# Editing a minibinder against a DinB-like protein

The target is a DinB-like domain-containing protein from unclassified Chloroflexota.

Target sequence: MHTRDEAWGALDSGFKTFMDTMGQLTEEELTSRPVVGKWSVKDVVAHVWSLMEEAARTVKAWDGRRPWQEGVAFDDEWNERHVREKEALALIAVVDGLTGAHRQLMHLLDVAEDEALAVVAKDPKGEEMPLVDYFYAMAQYYNDHVNDLKAYQDHCLECD

Starting minibinder sequence: MEDEEEAEIFQLFVRLLFLVYYLRSIAGSSDSERVERIRSSVLDKMKEILEDHPSIFDALFTP

Here is the predicted structure of the unmutated complex.
């Protein structure tokens, strides 16, 4: 079981690294050019924003009795739908949305009692873990998408 | 050459903007000591970017 400080540090570091990685990309890559499949960076941010909003909802419902959410959440159809829902927003609005969702998640971590952080429940995928480990696991969505962006950058050394 | 300079200035502006969003992401945290250390480090980084690229001001405020 991770500590509160480890989960906080992982989320903070993930957000920071995600923002730093995006700062290395061109205007076209940030706004329109596909960098991960069909998604521009804006679409990736919209996707991560949607994940962090769902994480906050999952945290608020963490009661130790049953899966918080049932069904096929977070599949390709779910991901694409939430990206499309944010398609009309400008880049900065999507970045602001992610930032707000991230702050809410960090706030929930800050105010959670130690006893609450130890409560074991099933996450949306049905995996059992204490709440603090769920916070830690959400940091990996930043890292996964940083890896996607870096893989794009490495591949596109040939694109010049 | 002017197009390359515009792209560089855009990139630096975006880096600065995303550092501002990072500062916003930690605002209001209960651990004020950790937050202040991070804030100070980010502000130092922003100063470095501006000092290393004084042309940002020239591009923004000259035609």

All structures and effects on binding described here are computed, and none was measured experimentally.

## 1. V14T/S29H

V14T/S29H outperforms the starting design in silico. In a binder loop, Ser29 hydrogen-bonds to target Asp110. His29 keeps that bond and also reaches target Trp8, adding both a hydrogen bond and ring packing. On binder helix 1, Thr14 only grazes target Leu30, against which Val14 rested, and binder Ala27 loses its backbone bond to target Arg103. Histidine's combination of a ring and polar atoms may explain the gain, although neither edit is tested alone. Both are carried forward.

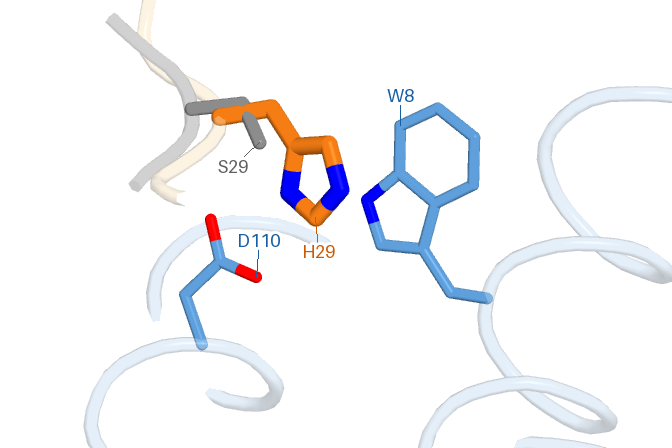
S29H beside target Trp8 and Asp110, with the old side chain in gray, the new one in orange and target residues in blue. The close-ups each come from a single predicted structure, whose polar contacts are dashed; the description keeps to bonds found in a majority of the models.

## 2. F10L/T14V/F18I/L19V

F10L/T14V/F18I/L19V is expected to be a far weaker binder than the best design so far, and is dropped. All the edits lie on binder helix 1, where Phe10 contacts target Glu27 and Leu30, and Phe18 covers target Met19, Met22, Gly23 and Val95. Binder Thr14 and Leu19 make only marginal contact. The variant cannot be placed reliably, so its contacts are unknown, but smaller aliphatic side chains may fail to cover the surface that the rings occupied.

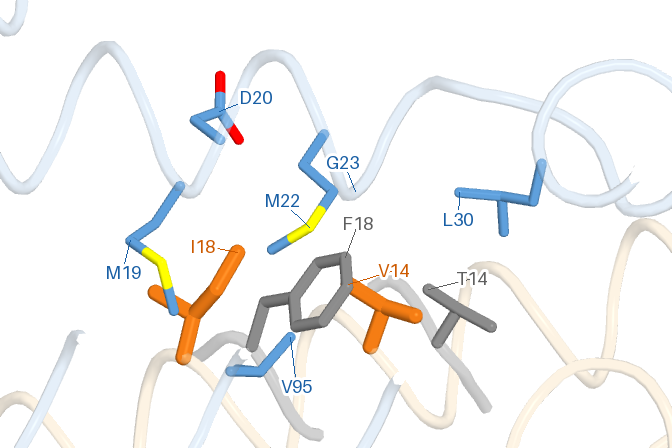
F18I and T14V with target Met19, Met22, Gly23, Leu30 and Val95.

## 3. F10Y/Q11Y

F10Y/Q11Y is predicted to weaken binding greatly, leaving design 1 as the best so far. The edits add a hydroxyl to the binder ring beside target Glu27 and Leu30, and remove the Gln11 amide that bonds to the target backbone at Gln24 and Leu25. No dependable model of the complex emerges. The tyrosines may be too bulky for this site, but their effects cannot be separated.

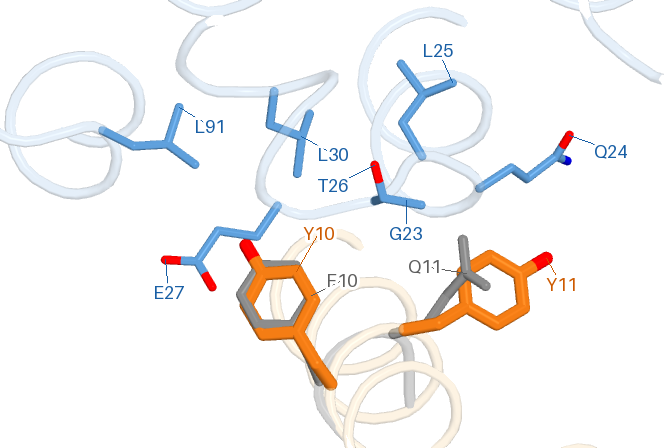
Q11Y and F10Y near target Gln24, Leu25, Glu27 and Leu30.

## 4. F18D/L19E/S30D/I38R

The F18D/L19E/S30D/I38R design underperforms design 1 by a wide margin in silico and is not kept. Every edit introduces a charge, and the resulting binding mode is uncertain. Binder Asp18 would face the nonpolar target patch of Met19, Met22 and Val95, where burying a carboxylate is costly. On binder helix 2, Arg38 replaces an isoleucine that lay against target Trp8. Either loss of nonpolar contact could contribute.

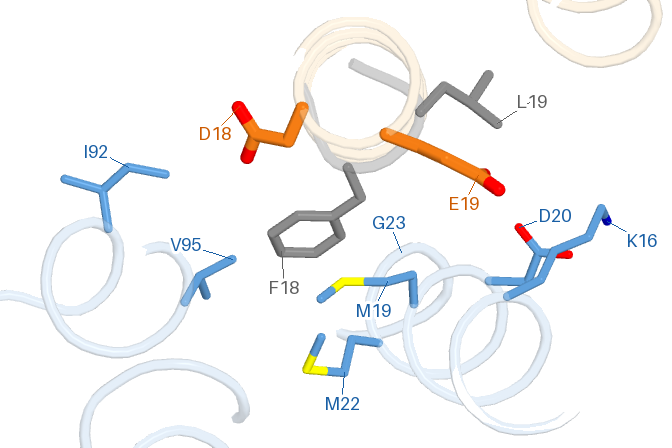
F18D and L19E, with the variant superposed on the earlier pose, near target Lys16, Met19, Asp20, Met22 and Val95.

## 5. F18N/H29I

Much weaker binding is predicted for F18N/H29I, so design 1 stands. The binder trades Phe18 for a small polar amide at the target's methionine patch, and Ile29 cannot form the side-chain hydrogen bonds that His29 made with target Trp8 and Asp110. Disturbing both sites together may explain why the variant has no well-defined placement.

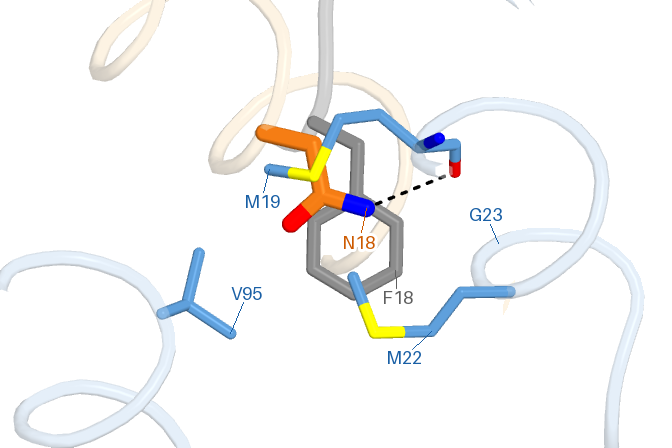
F18N with target Met19, Met22, Gly23 and Val95.

## 6. Q11K/R15Q/L19E/L60V

Q11K/R15Q/L19E/L60V is predicted to strengthen binding and becomes the best design so far, with all its edits retained. On binder helix 1, Lys11 lies along target Leu25 and Thr26, replacing the bonds from Gln11 to the target backbone. Binder Gln15 keeps the contact Arg15 had with target Gly23 and adds a hydrogen bond to its backbone. Binder Glu19, replacing a leucine with little contact, forms a salt bridge with target Lys16, though it sits near the like charge of target Asp20. On binder helix 3, position 60 goes from no stable contact to a backbone-to-backbone bond with target Ile92.

Elsewhere, binder Tyr21 gains a hydrogen bond to target Asp96, while binder His29 and Ser30 lose bonds to target Trp8 and Asp110, respectively. The new polar pairings plausibly outweigh these losses, but no single edit can be credited.

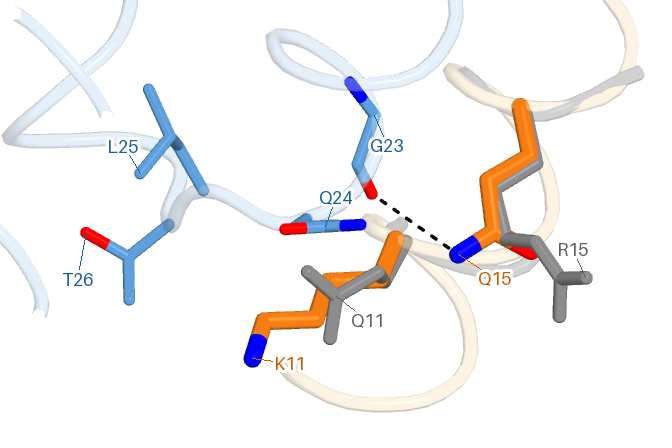
Q11K and R15Q beside target Gly23, Gln24, Leu25 and Thr26.

## 7. T62I/P63W

T62I/P63W underperforms design 6 in silico and is set aside. At the binder's C-terminus, Thr62 and Pro63 only brush the target loop around Ala90. Ile62 makes no lasting contact, whereas Trp63 settles against target Leu30, Thr31 and Leu91. Meanwhile, binder Phe10 loses target Leu30 and binder Ala59 loses target Glu27, suggesting that the indole competes for surface the binder already uses.

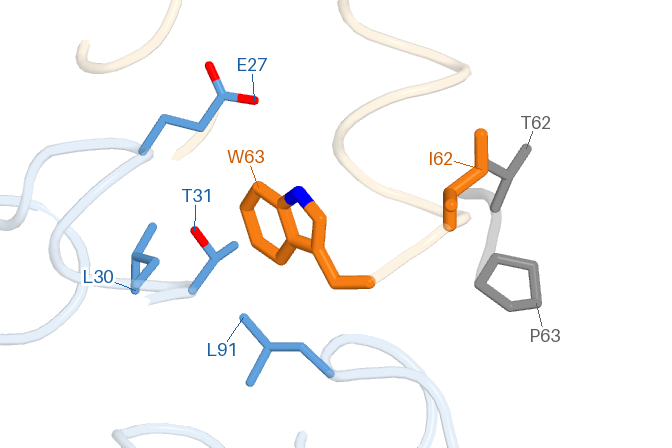
P63W and T62I, with the old binder superposed on the new pose, near target Glu27, Leu30, Thr31 and Leu91.

## 8. I26R/A59F

With I26R/A59F, the design is expected to be a much weaker binder, and neither edit is kept. At the end of binder helix 1, Arg26 turns slight contacts into packing with target Trp8 and a salt bridge with target Asp12. On helix 3, Phe59 contacts target Thr31 and Leu91, where Ala59 touched target Glu27. However, binder Lys11, Thr14 and Gln15 lose interactions with target Thr26, Leu30 and Gly23, respectively. The larger side chains may gain their contacts at the expense of how helix 1 sits.

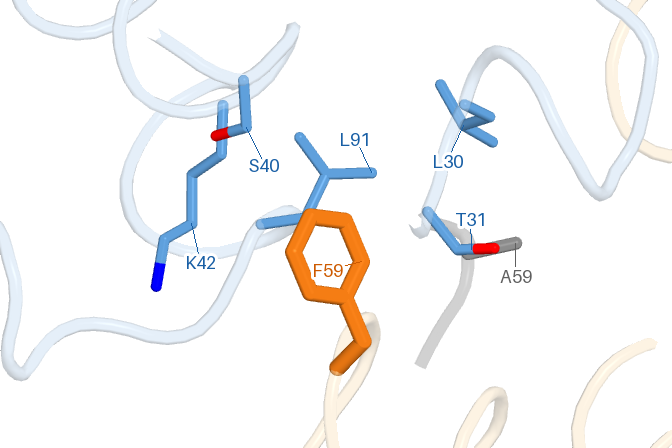
A59F, with the old binder superposed on the new pose, near target Leu30, Thr31 and Leu91.

## 9. L17F/E19Y/Y22L/S25H

L17F/E19Y/Y22L/S25H is predicted to weaken binding sharply and is discarded. These helix 1 edits remove the salt bridge to target Lys16, along with binder Tyr22, which hydrogen-bonds to target Asp12 and lies against target Phe15 and Lys16. They also enlarge the residues facing target Ile92 and Phe15. Lost pairing and crowding are both possible, but the modelled complex is too uncertain to distinguish them.

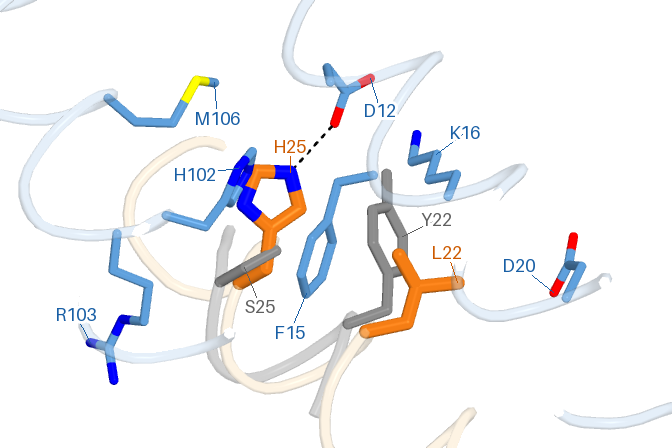
S25H and Y22L with target Asp12, Phe15, Lys16, His102 and Arg103.

## 10. Y22N/S25K

In silico, Y22N/S25K greatly underperforms design 6, which remains the best so far. Binder Asn22 can form hydrogen bonds but lacks the reach and ring surface that tyrosine offered target Asp12, Phe15 and Lys16. Binder Lys25 puts a long, positive side chain where serine fitted against target Phe15, near target Arg103. Without a reliable pose, lost packing and charge repulsion remain tentative explanations.

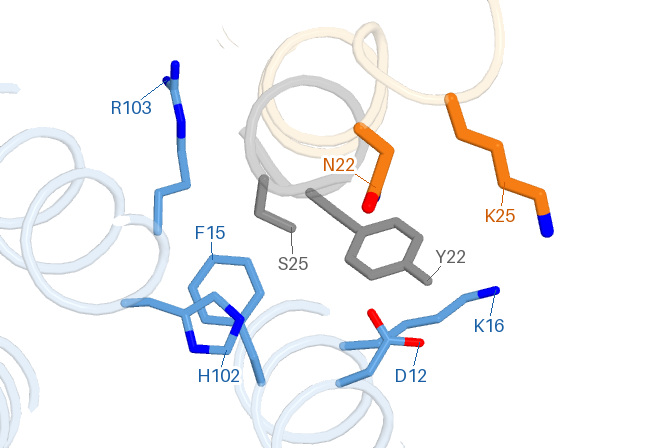
Y22N and S25K with target Asp12, Phe15, Lys16 and Arg103.

## 11. E19R/S25A/V60A/F61S

E19R/S25A/V60A/F61S is expected to bind far more weakly and is not adopted. Binder Arg19 pairs with target Asp20, replacing the salt bridge to target Lys16, and binder Ala25 loses the serine's contact with target Phe15. On helix 3, Ala60 and Ser61 give up the backbone bond and the packing with target Ile92. The binder shifts on the target, possibly because helix 3 no longer braces it.

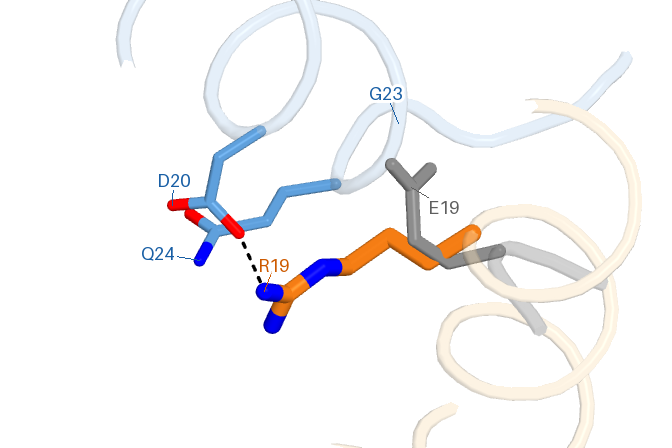
E19R, with the old binder superposed on the new pose, near target Asp20, Gly23 and Gln24.

## 12. F10R/K11V/P63V

A large loss of binding is predicted for F10R/K11V/P63V, so design 6 is retained. Binder Arg10 forms a salt bridge with target Glu27 but lacks the phenylalanine's contact with target Leu30. Binder Val11 scarcely reaches the target, where lysine lay along target Leu25 and Thr26, and Val63 stays peripheral. An added charge pair apparently does not repay the lost packing.

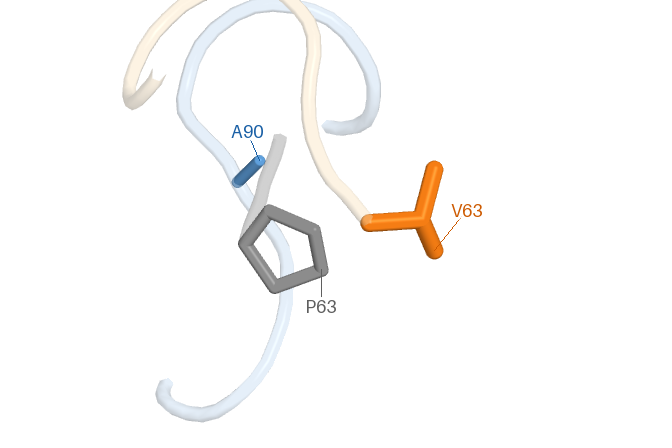
P63V, with the old binder superposed on the new pose, beside target Ala90.

## 13. F18E/R24I/S25V/V60M

F18E/R24I/S25V/V60M underperforms heavily in silico and is dropped. Binder Glu18 would bring a charge to the target's methionine patch, and Ile24 cannot keep the arginine's salt bridge with target Asp96. Binder positions 25 and 60 also grow larger. The complex cannot be modelled with confidence. The outcome matches the other designs lacking Phe18, although each carries additional edits.

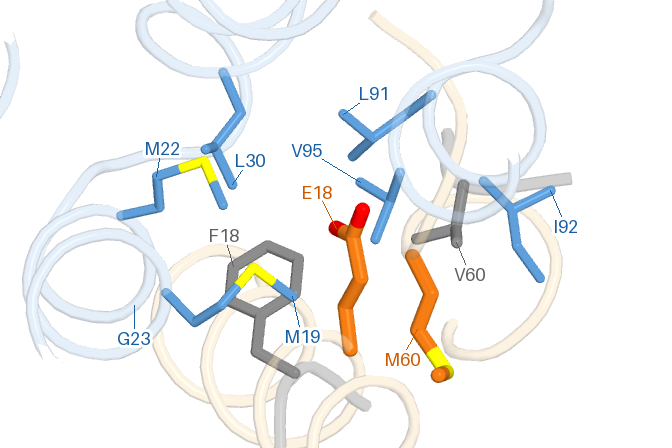
F18E and V60M, with the variant superposed on the earlier pose, near target Met19, Met22, Ile92 and Val95.

## 14. R24N/S25N/A59K

R24N/S25N/A59K is expected to be a weaker binder than design 6 and is not carried forward. Binder Asn24 loses the salt bridge to target Asp96 and the backbone bond to target Arg103, and Asn25 only skims target Phe15. Binder Lys59 adds a salt bridge with target Glu27, but binder Thr14 loses its packing with target Leu30 and binder Tyr21 its bond to Asp96. Together, these losses seem to outweigh the new charge pair.

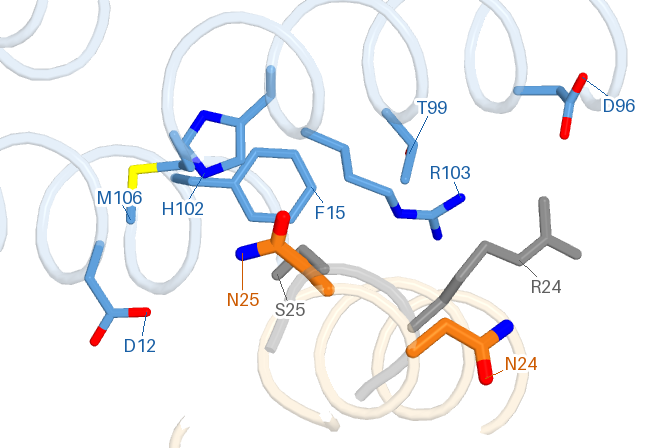
S25N and R24N with target Phe15, Asp96, Thr99 and Arg103.

## 15. E2R/Y21L/R24G

E2R/Y21L/R24G outperforms design 6 in silico and becomes the best design so far. Near the binder's N-terminus, where Glu2 had no stable contact, Arg2 lies against target Glu27 and forms a salt bridge with it. Binder Leu21 gives up the tyrosine's contacts with target Ile92, Asp96 and Thr99, keeps target Val95 and gains target Met19, joining binder Phe18 on the nonpolar patch. Binder Gly24 loses the arginine's bonds to target Asp96 and Arg103, while binder Ser25 moves from target Phe15 to Arg103.

The gain may come from the new salt bridge, the leucine's fit, or both. Arg24 is dispensable in this combination, so its removal need not be what hurt designs 13 and 14.

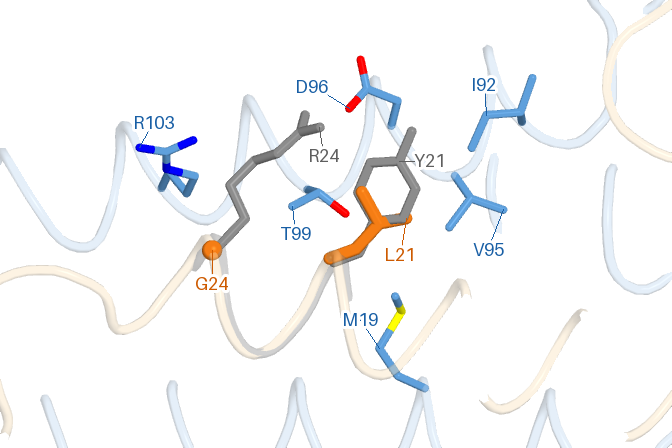
Y21L and R24G with target Met19, Val95, Asp96 and Arg103.

## 16. K11L/L21R

K11L/L21R is predicted to weaken binding severely relative to design 15 and is rejected. Binder Leu11 cannot reproduce the lysine's hydrogen bond to the backbone of target Gln24, and Arg21 would place a charge against target Met19 and Val95. Either mismatch could matter, but there is no trustworthy pose to confirm it.

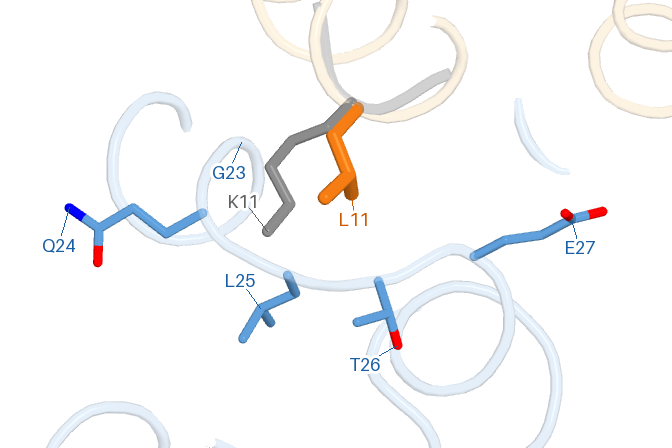
K11L, with the variant superposed on the earlier pose, near target Gln24, Leu25 and Thr26.

## Final design

Design 15 is the best overall and far outperforms the starting design in silico. It carries E2R/Q11K/V14T/R15Q/L19E/Y21L/R24G/S29H/L60V, and its interface is predicted with confidence.

Final sequence: MRDEEEAEIFKLFTQLLFEVLYLGSIAGHSDSERVERIRSSVLDKMKEILEDHPSIFDAVFTP

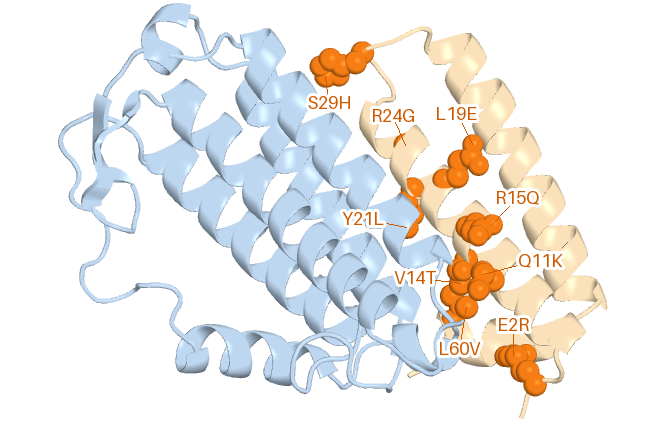
The whole final complex, with the target in pale blue, the binder in pale orange and side chains that differ from the start as orange spheres.

## What the target wants from a binder

The predictions favor a nonpolar center on binder helix 1: Phe18 and Leu21 over the target patch around Met19 and Val95, Phe10 against target Leu30, and Leu17 against target Ile92. Binder Tyr22 extends this face, with a ring for target Phe15 and Lys16 and a hydroxyl for target Asp12. On helix 3, the Val60 backbone and Phe61 ring also engage target Ile92.

Around this center, the favored designs use polar side chains with specific partners. Binder Arg2 pairs with target Glu27, binder Lys11 and Gln15 donate hydrogen bonds to the target backbone at Gln24 and Gly23, and binder His29 bridges target Trp8 and Asp110. Binder position 25 remains a small serine.

The predictions disfavor replacing the binder's aromatic residues at 10, 18, 22 and 61, placing charge at 18 or 21, and adding bulk at 26, 59 or 63, where new contacts come with the loss of existing ones. Because every design combines edits, these preferences for individual positions remain inferences.